Mutations in a nanobody designed against a helix-turn-helix protein

The target was a helix-turn-helix domain-containing protein from Azospirillaceae.

Target sequence: MGWHPADIRAAVEKRGSTLKAVAVAAEVHEDACRFALRHRHVGGERALSEFLNIALWELWPDRWSRHGARLDHRTKELRERRNPMGNAAELSCQKNKAA

Starting nanobody, numbered sequentially along the chain: QVQLVESVGGLVQPGDSLRLSCAASGPTFDYYVMAWFRQVPGKEREFVSHIVVNGDTKYADSVEGRFTISRDSAKRTVYLQMNTLAPEDTAAYYCAALRGVRGPRASPSFAASWGQGTLVTVSS

Predicted starting complex, target first:
């Protein structure tokens, strides 16, 4: 399971910042991180992941594969339907690349 | 994008004090974690101090009690007050604007921008 929005807020607060400050420092809309807590928003998600130093797929496993690929609801459903055996369609970018 | 300009450093004697400043351009100053790092030739940049958005501070063990980081939002400037300087404090000092922190201290890998560096020499 991914992180609960309250836990993400607490982690930002414990690091002495705010959701607005994280978003602005990442050069995205000032509301992007707050919006990302409950809705899909790549810019807010990346900003929070970088600030917290927590992988995107750890924060939002329903939005990001463990290999760092963006999941959408329809694409995830199509993959699961077409490959019920749990195909290891692992992305070639399994290895960590500098952002 | 934030640009950082550091004050001139100096040559001082052991026991002296020196204050470094780092002026930031741009309207987003208050949203960054601000940090000081230092580097001795042939070594990696090492953490000295940081100040996070809410004003909380952290220091390397080697400078705690002697150095103080502070920030002035009106002047868009971060300071490092260095007291009781010793020869081992001789280094190039760099300010940085960081997008985040990792664990108990800032890491150079989180820097969005760096100052040009300023040399502080404490004579032996």
């Amino acid at each position: 399971m991914g992180w609960h929005p309250a836990d993400i807020r607490a982690a930002v607060e414990k690091r002495g910042s705010t959701l607005k400050a994280v978003a602005v420092a990442a050069e995205v809309h000032e509301d992007a991180c707050r919006f990302a807590l409950r809705h899909r928003h790549v810019g807010g998600e990346r900003a929070l992941s970088e600030f917290l130093n927590i992988a995107l797929w750890e924060l939002w496993p329903d939005r990001w594969s463990r290999h760092g690929a963006r999941l959408d609801h329809r694409t995830k459903e199509l993959r699961e339907r077409r490959n019920p055996m749990g195909n290891a369609a692992e992305l070639s970018c399994q290895k960590n690349k500098a952002a | 994008q934030v640009q950082l300009v550091e004050s001139v450093g100096g040559l001082v004697q052991p026991g002296d004090s020196l204050r470094l400043s780092c002026a930031a351009s741009g309207p987003t100053f208050d949203y960054y974690v601000m940090a000081w790092f230092r580097q001795v030739p042939g070594k990696e940049r090492e953490f000295v101090s940081h100040i996070v958005v809410n004003g909380d501070t952290k220091y390397a063990d080697s400078v705690e009690g002697r150095f103080t980081i502070s920030r002035d939002s009106a002047k868009r400037t971060v300071y490092l007050q260095m007291n009781t300087l010793a020869p081992e404090d001789t280094a190039a000092y760099y300010c940085a604007a960081l997008r985040g922190v990792r664990g108990p201290r800032a890491s150079p890998s989180f820097a969005a921008s760096w100052g040009q560096g300023t040399l502080v020499t404490v004579s032996s």

None of these binders was made or assayed, and all structures and effects on binding are computed predictions.

1. The first step, V52L in CDR2, was predicted to be highly advantageous. Like the valine before it, Leu52 rested against Gly16, in a loop of the target. Elsewhere, the binder's Arg102 gained a hydrogen bond to target Asn53, while its Val101 lost contact with target Arg15. Glycine has no side chain, and the longer leucine may have fitted better beside its exposed backbone, although the local contacts alone did not explain so large a gain. This variant became the parent.

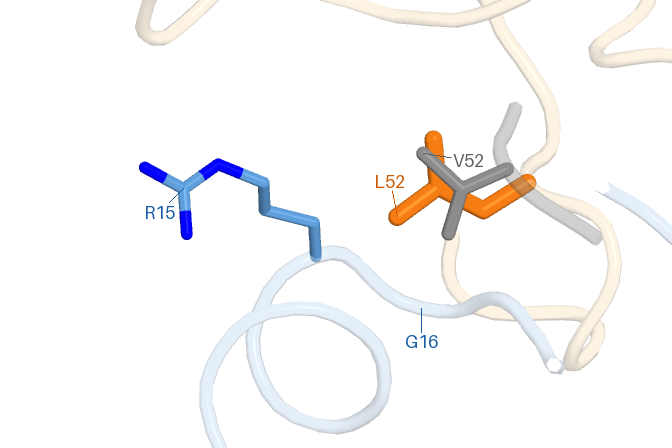
V52L beside target Arg15 and Gly16, with the old side chain in gray, the new one in orange and target residues in blue. The close-ups each come from a single predicted structure, whose polar contacts are dashed; some don't hold up in repeat predictions, and the text doesn't count them.

2. Y32R, in CDR1, was predicted to be severely damaging. The parent's Tyr32 lay against Ala25 on a target helix, whereas Arg32 made no stable contact with the target and the nanobody adopted a different pose. An alanine methyl group offers nothing to pair with a charge, which probably made it a poor partner for arginine. Tyr32 was retained.

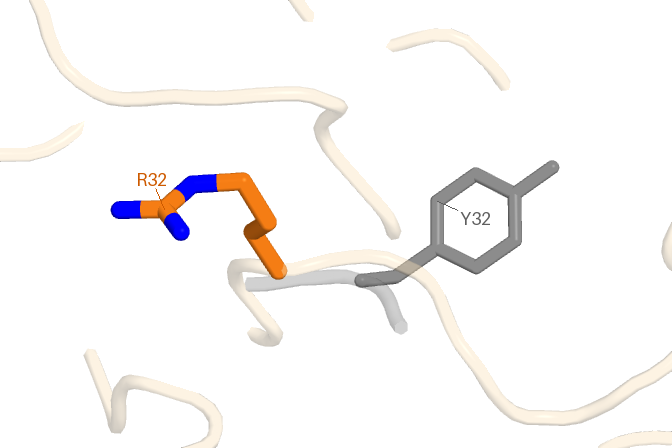
Y32R, with the old binder superimposed on the new pose and no target residue near enough to be drawn.

3. For V53S in CDR2, the prediction was also highly damaging. In the parent, Val53 formed a backbone-to-backbone hydrogen bond with target Gly16 and sat against target Ser17 and Ala21, where the loop leads into a helix. The serine variant could not be placed reliably on the target. Serine has the same backbone groups, so the loss of valine's nonpolar, branched side chain was the likely cause. The mutation was dropped.

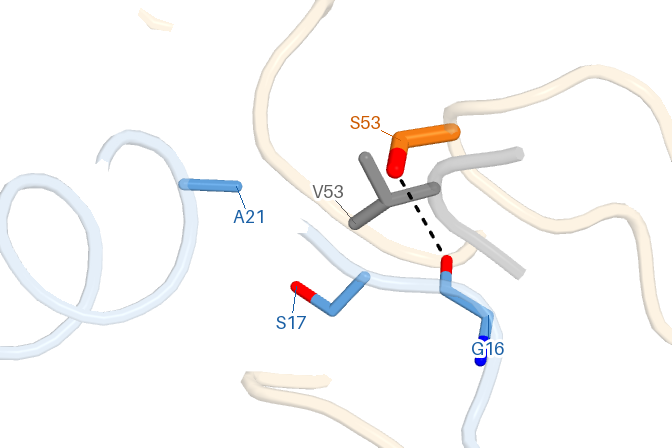
V53S with target Gly16, Ser17 and Ala21.

4. F110W, in CDR3, was predicted to be tolerated, with no clear change from the parent. Both Phe110 and Trp110 touched Glu50 on a target helix. The larger ring and its NH group found no additional partner, suggesting that there was room here but little to gain from filling it. The parent kept phenylalanine.

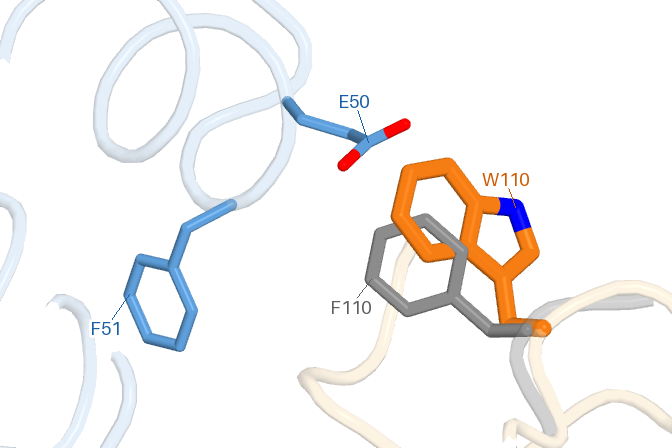
F110W with target Glu50 and Phe51.

5. A strongly damaging effect was predicted for L52D. The parent's leucine contacted target Gly16, but with aspartate there was no dependable model of the complex. The two side chains branch at the same atom, so chemistry was a more likely cause than shape. A carboxylate is costly to remove from water, and the nearby target Arg15 apparently did not compensate. Leu52 stayed.

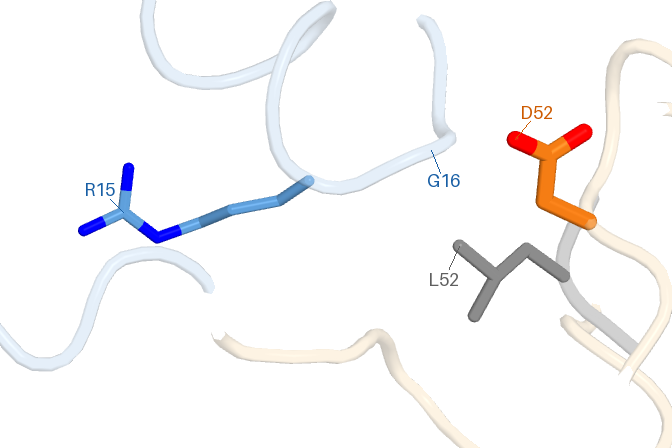
L52D with target Arg15 and Gly16.

6. Y32F was predicted to be tolerated, leaving the design about level with the parent. Phe32 covered target Ala25 as tyrosine had. In CDR3, the binder's Arg99 gained a contact with target Ala26 and its Phe110 lost the one with target Glu50. The tyrosine hydroxyl thus seemed dispensable, with the ring supplying the useful surface. The parent was unchanged.

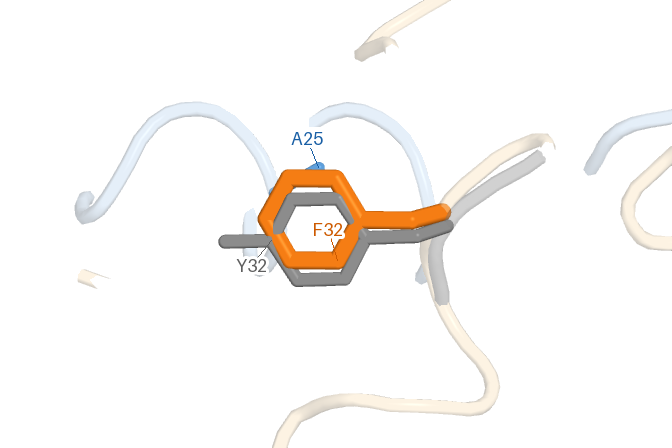
Y32F with target Ala25.

7. L52W was predicted to be very damaging. Where leucine had touched target Gly16, tryptophan lay against target Arg15 and Phe51. The binder's Asn54 now touched Arg15 and hydrogen-bonded to the backbone of target Lys14, and its Val53 touched Gly16 but lost the backbone hydrogen bond to it. In CDR1, Thr28 came away from target Val24 and Tyr31 from target Lys20. The bulky indole appeared to have displaced the nanobody, and the new contacts did not make up for those lost. The variant was rejected.

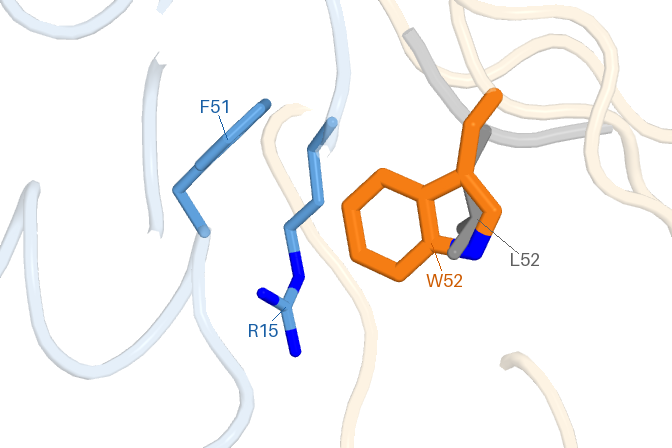
L52W with target Arg15 and Phe51, the old binder being superimposed on the new pose.

8. The mutation V53L was predicted to be severely damaging. The parent's valine had nestled against target Ser17 and Ala21 while its backbone bonded to Gly16, but the leucine variant had no well-defined position on the target. Nonpolar character was therefore not sufficient. Together with the serine result, this suggested a close fit that depended on valine's short, beta-branched shape, and valine was kept.

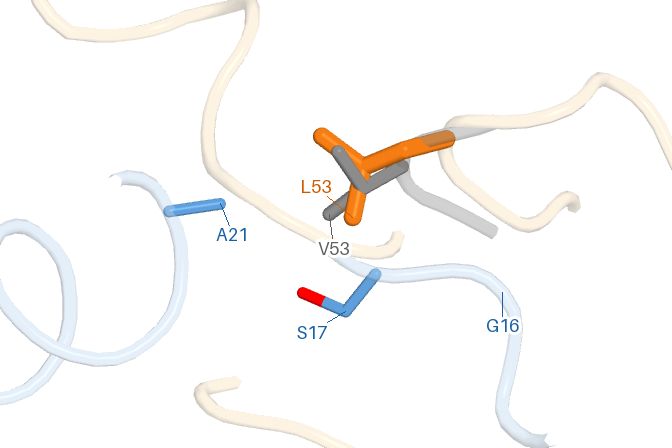
V53L with target Gly16, Ser17 and Ala21.

9. With Y32N, the predicted effect was damaging, though less so than with arginine. Asn32 only grazed target Ala25, which tyrosine had covered. The binder's Thr28 and Tyr31 came into contact with that alanine while its Arg99 left it, and its Phe110 moved from target Glu50 to target Asn53. A short polar amide was probably a poor substitute for the ring's nonpolar face. The mutation was not adopted.

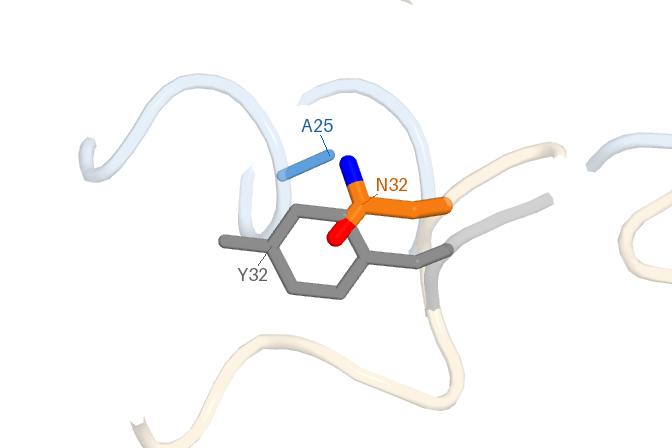
Y32N with target Ala25.

10. Y31R, in CDR1, was predicted to be highly damaging. The parent's Tyr31 lay across Lys20, Ala21 and Val24 on one face of a target helix, and the arginine variant yielded no trustworthy complex. A flat ring suits the hydrocarbon surfaces of these residues. Arginine may have covered them less well while also bringing a positive charge close to that of Lys20. Tyr31 remained.

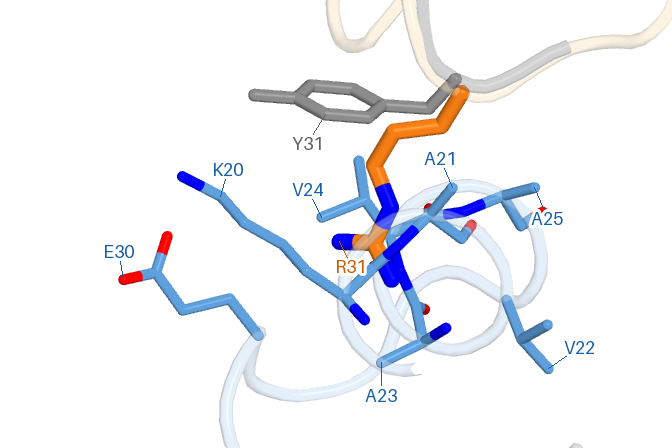
Y31R superimposed on the parent's pose, with nearby target residues including Lys20, Ala21, Val24 and Ala25.

11. A damaging effect was predicted for N54V in CDR2. Val54 preserved both the contact and the backbone hydrogen bond that asparagine made with target Gly16, and it also reached target Ser17, while the binder's Phe110 lost its contact with target Glu50. These changes did not readily explain the decline. One possibility is that asparagine, which adopts turn conformations more easily than valine, better supported the shape of CDR2. Asn54 was retained.

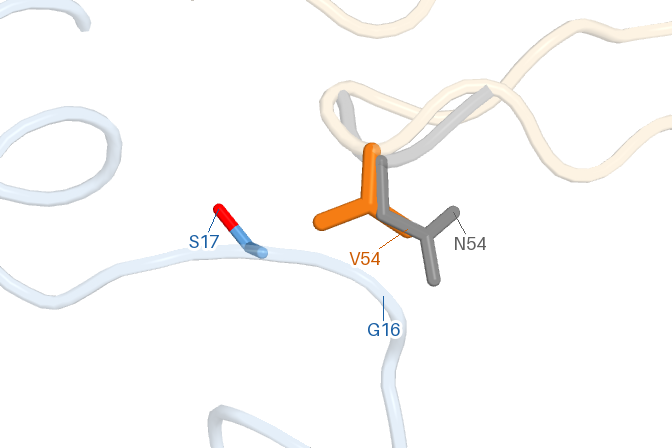
N54V with target Gly16 and Ser17.

12. V53F was predicted to be strongly damaging. In place of valine's fit against target Gly16, Ser17 and Ala21, no convincing binding arrangement emerged. The phenyl ring was probably too large to let the binder and target backbones approach closely enough to hydrogen-bond. Smaller, longer and aromatic replacements had now all fared much worse than Val53, which stayed in the parent.

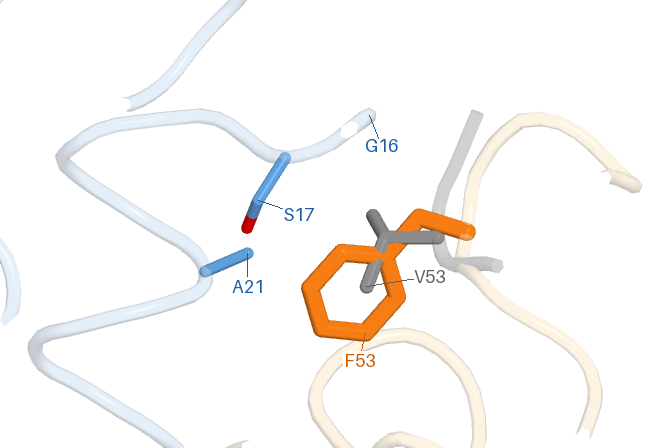
V53F with target Gly16, Ser17 and Ala21.

13. N54S was predicted to be very damaging, more so than valine at the same position. The parent's Asn54 touched target Gly16 and bonded to it through the backbone, whereas the placement of the serine variant was uncertain. Being small and polar was evidently not enough. Asparagine's amide or its backbone preferences may have held the loop in shape, but the contacts did not settle the matter. The parent was kept.

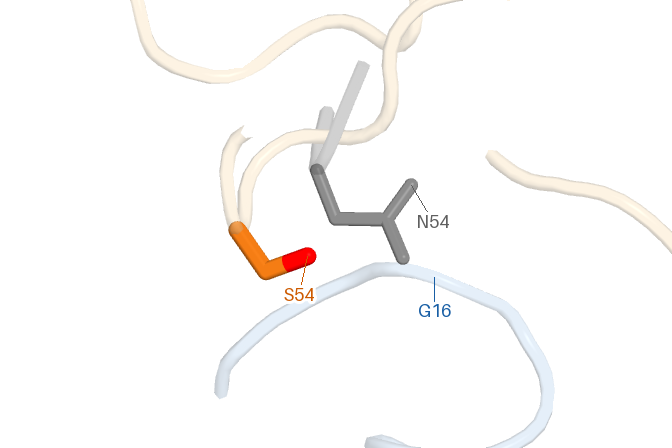
N54S with target Gly16.

14. G100L, in CDR3, was predicted to be advantageous. Gly100 had made only a glancing contact with target Phe51, while Leu100 settled against both Glu50 and Phe51 on the target helix. The binder's Phe110 lost its contact with Glu50. Leucine probably filled a space that glycine left empty, putting nonpolar surface against the phenyl ring and the glutamate's methylene groups, and it may also have stiffened the loop. This variant, carrying V52L and G100L, became the parent.

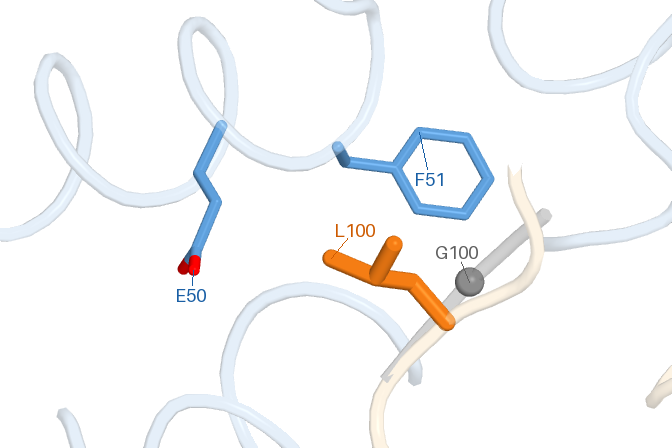
G100L with target Glu50 and Phe51.

15. In the new parent, Y32L was predicted to be tolerated, with essentially no change. Leu32 maintained tyrosine's contact with target Ala25, so an aromatic ring appeared unnecessary. Tyrosine, phenylalanine and leucine all offer a sizeable nonpolar surface, which may explain why they served where arginine and asparagine did not. With no gain, the mutation was not carried forward.

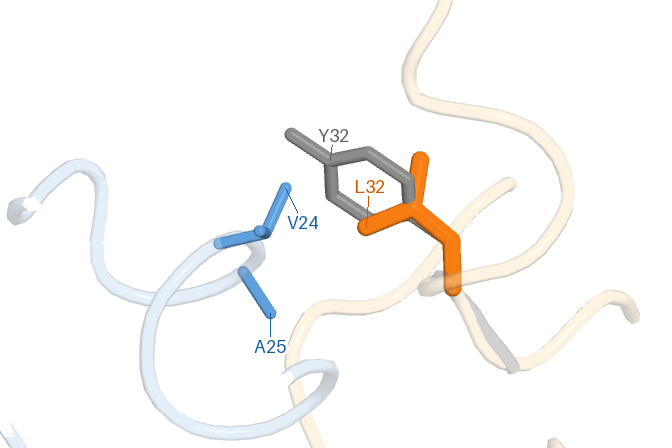
Y32L with target Val24 and Ala25.

16. L100Y was likewise predicted to be tolerated, making little difference. Tyr100 lay against target Glu50 and Phe51 just as leucine did, and the binder's Arg99 picked up a contact with target Ala26. The site seemed to accept either an aliphatic or an aromatic group, provided that the patch was covered. Leu100 stayed in the parent.

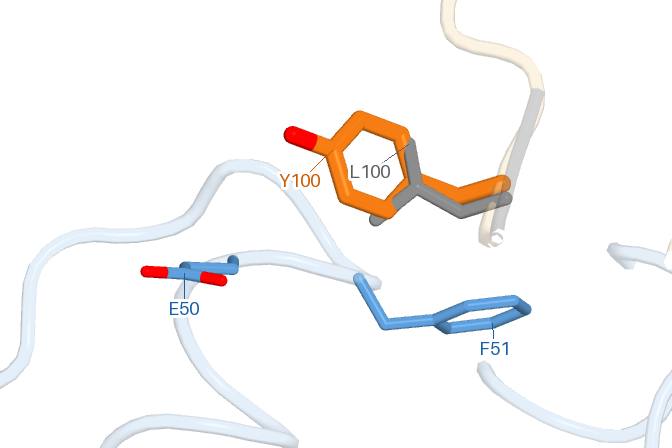
L100Y with target Glu50 and Phe51.

17. The prediction for R102K, in CDR3, was damaging. Arg102 touched target Asn53 and hydrogen-bonded both to that residue and to the backbone of target Glu50. Lys102 touched these residues but bonded to neither. Since the positive charge was conserved, the difference probably lay in arginine's longer reach and flat guanidinium group, which can donate hydrogen bonds to separate acceptors at once. Arginine was retained.

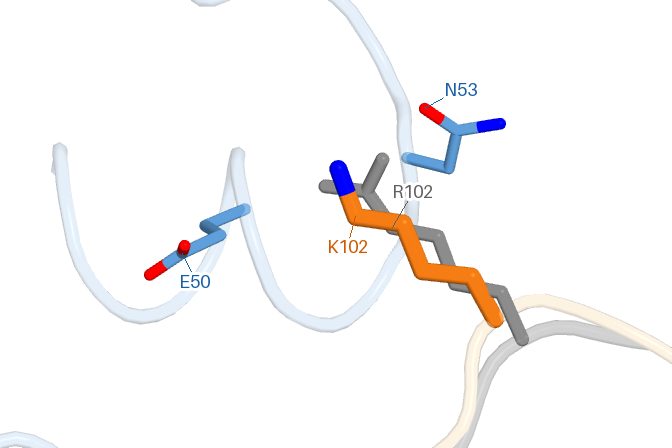
R102K with target Glu50 and Asn53.

18. L52H was predicted to be severely damaging. In this parent, Leu52 only brushed target Arg15 and Gly16, yet replacing it with histidine left no credible model of the complex. So light a contact did not account for the result. Given the effects of aspartate and tryptophan, a modest aliphatic side chain may have been needed to seat CDR2 against the target loop. The mutation was discarded.

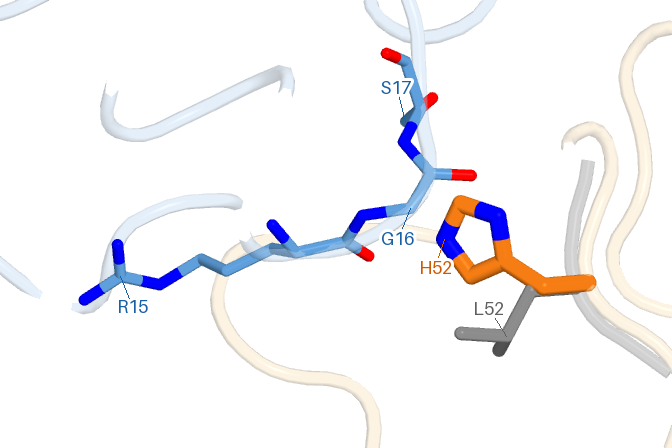
L52H superimposed on the parent's pose, with target Arg15, Gly16 and Ser17.

The best design was that of step 14, which combined V52L and G100L. It was predicted to be a large improvement on the starting nanobody, and its interface was modelled with confidence.

Final sequence: QVQLVESVGGLVQPGDSLRLSCAASGPTFDYYVMAWFRQVPGKEREFVSHILVNGDTKYADSVEGRFTISRDSAKRTVYLQMNTLAPEDTAAYYCAALRLVRGPRASPSFAASWGQGTLVTVSS

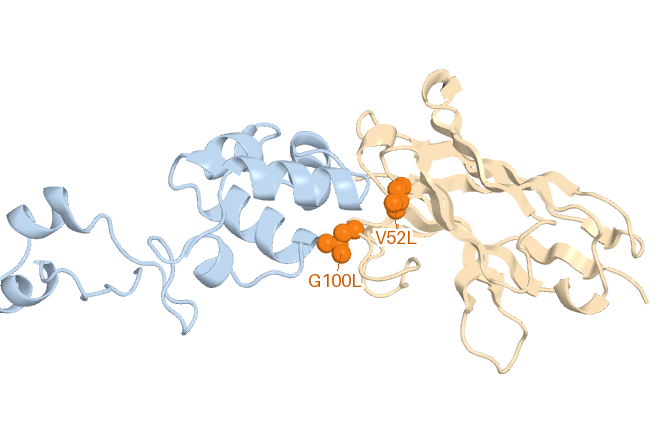
The whole final complex, with the target in pale blue, the binder in pale orange and the side chains that differ from the start as orange spheres.

Overall, the predictions favored a binder that engaged neighbouring patches of the target with different chemistry. At the target's Gly16–Ser17 loop, they favored backbone hydrogen bonds from binder Val53 and Asn54, with the compact valine fitted against Ser17 and Ala21. Every replacement tried at these positions was predicted to be damaging. Leucine was preferred at binder position 52 despite its sparse contacts, and charged, polar or bulky aromatic residues there were disfavored.

On the target helix bearing Lys20, Ala21, Val24 and Ala25, the predictions favored broad nonpolar coverage. In the final model, binder Tyr31 spanned the first three residues and hydrogen-bonded to Lys20, while binder Thr28, which was never varied, touched Val24. Position 32 could cover Ala25 with tyrosine, phenylalanine or leucine. Arginine at 31 or 32 and asparagine at 32 were the choices to avoid.

Around target Glu50, Phe51 and Asn53, the predictions favored a large hydrophobic side chain at binder position 100, either leucine or tyrosine, over glycine. Binder Arg99, also never varied, touched Ala25 and formed a salt bridge with Glu50, while enlarging binder Phe110 brought no benefit. At position 102, they favored arginine over lysine, apparently because it could hydrogen-bond to both Asn53 and the Glu50 backbone.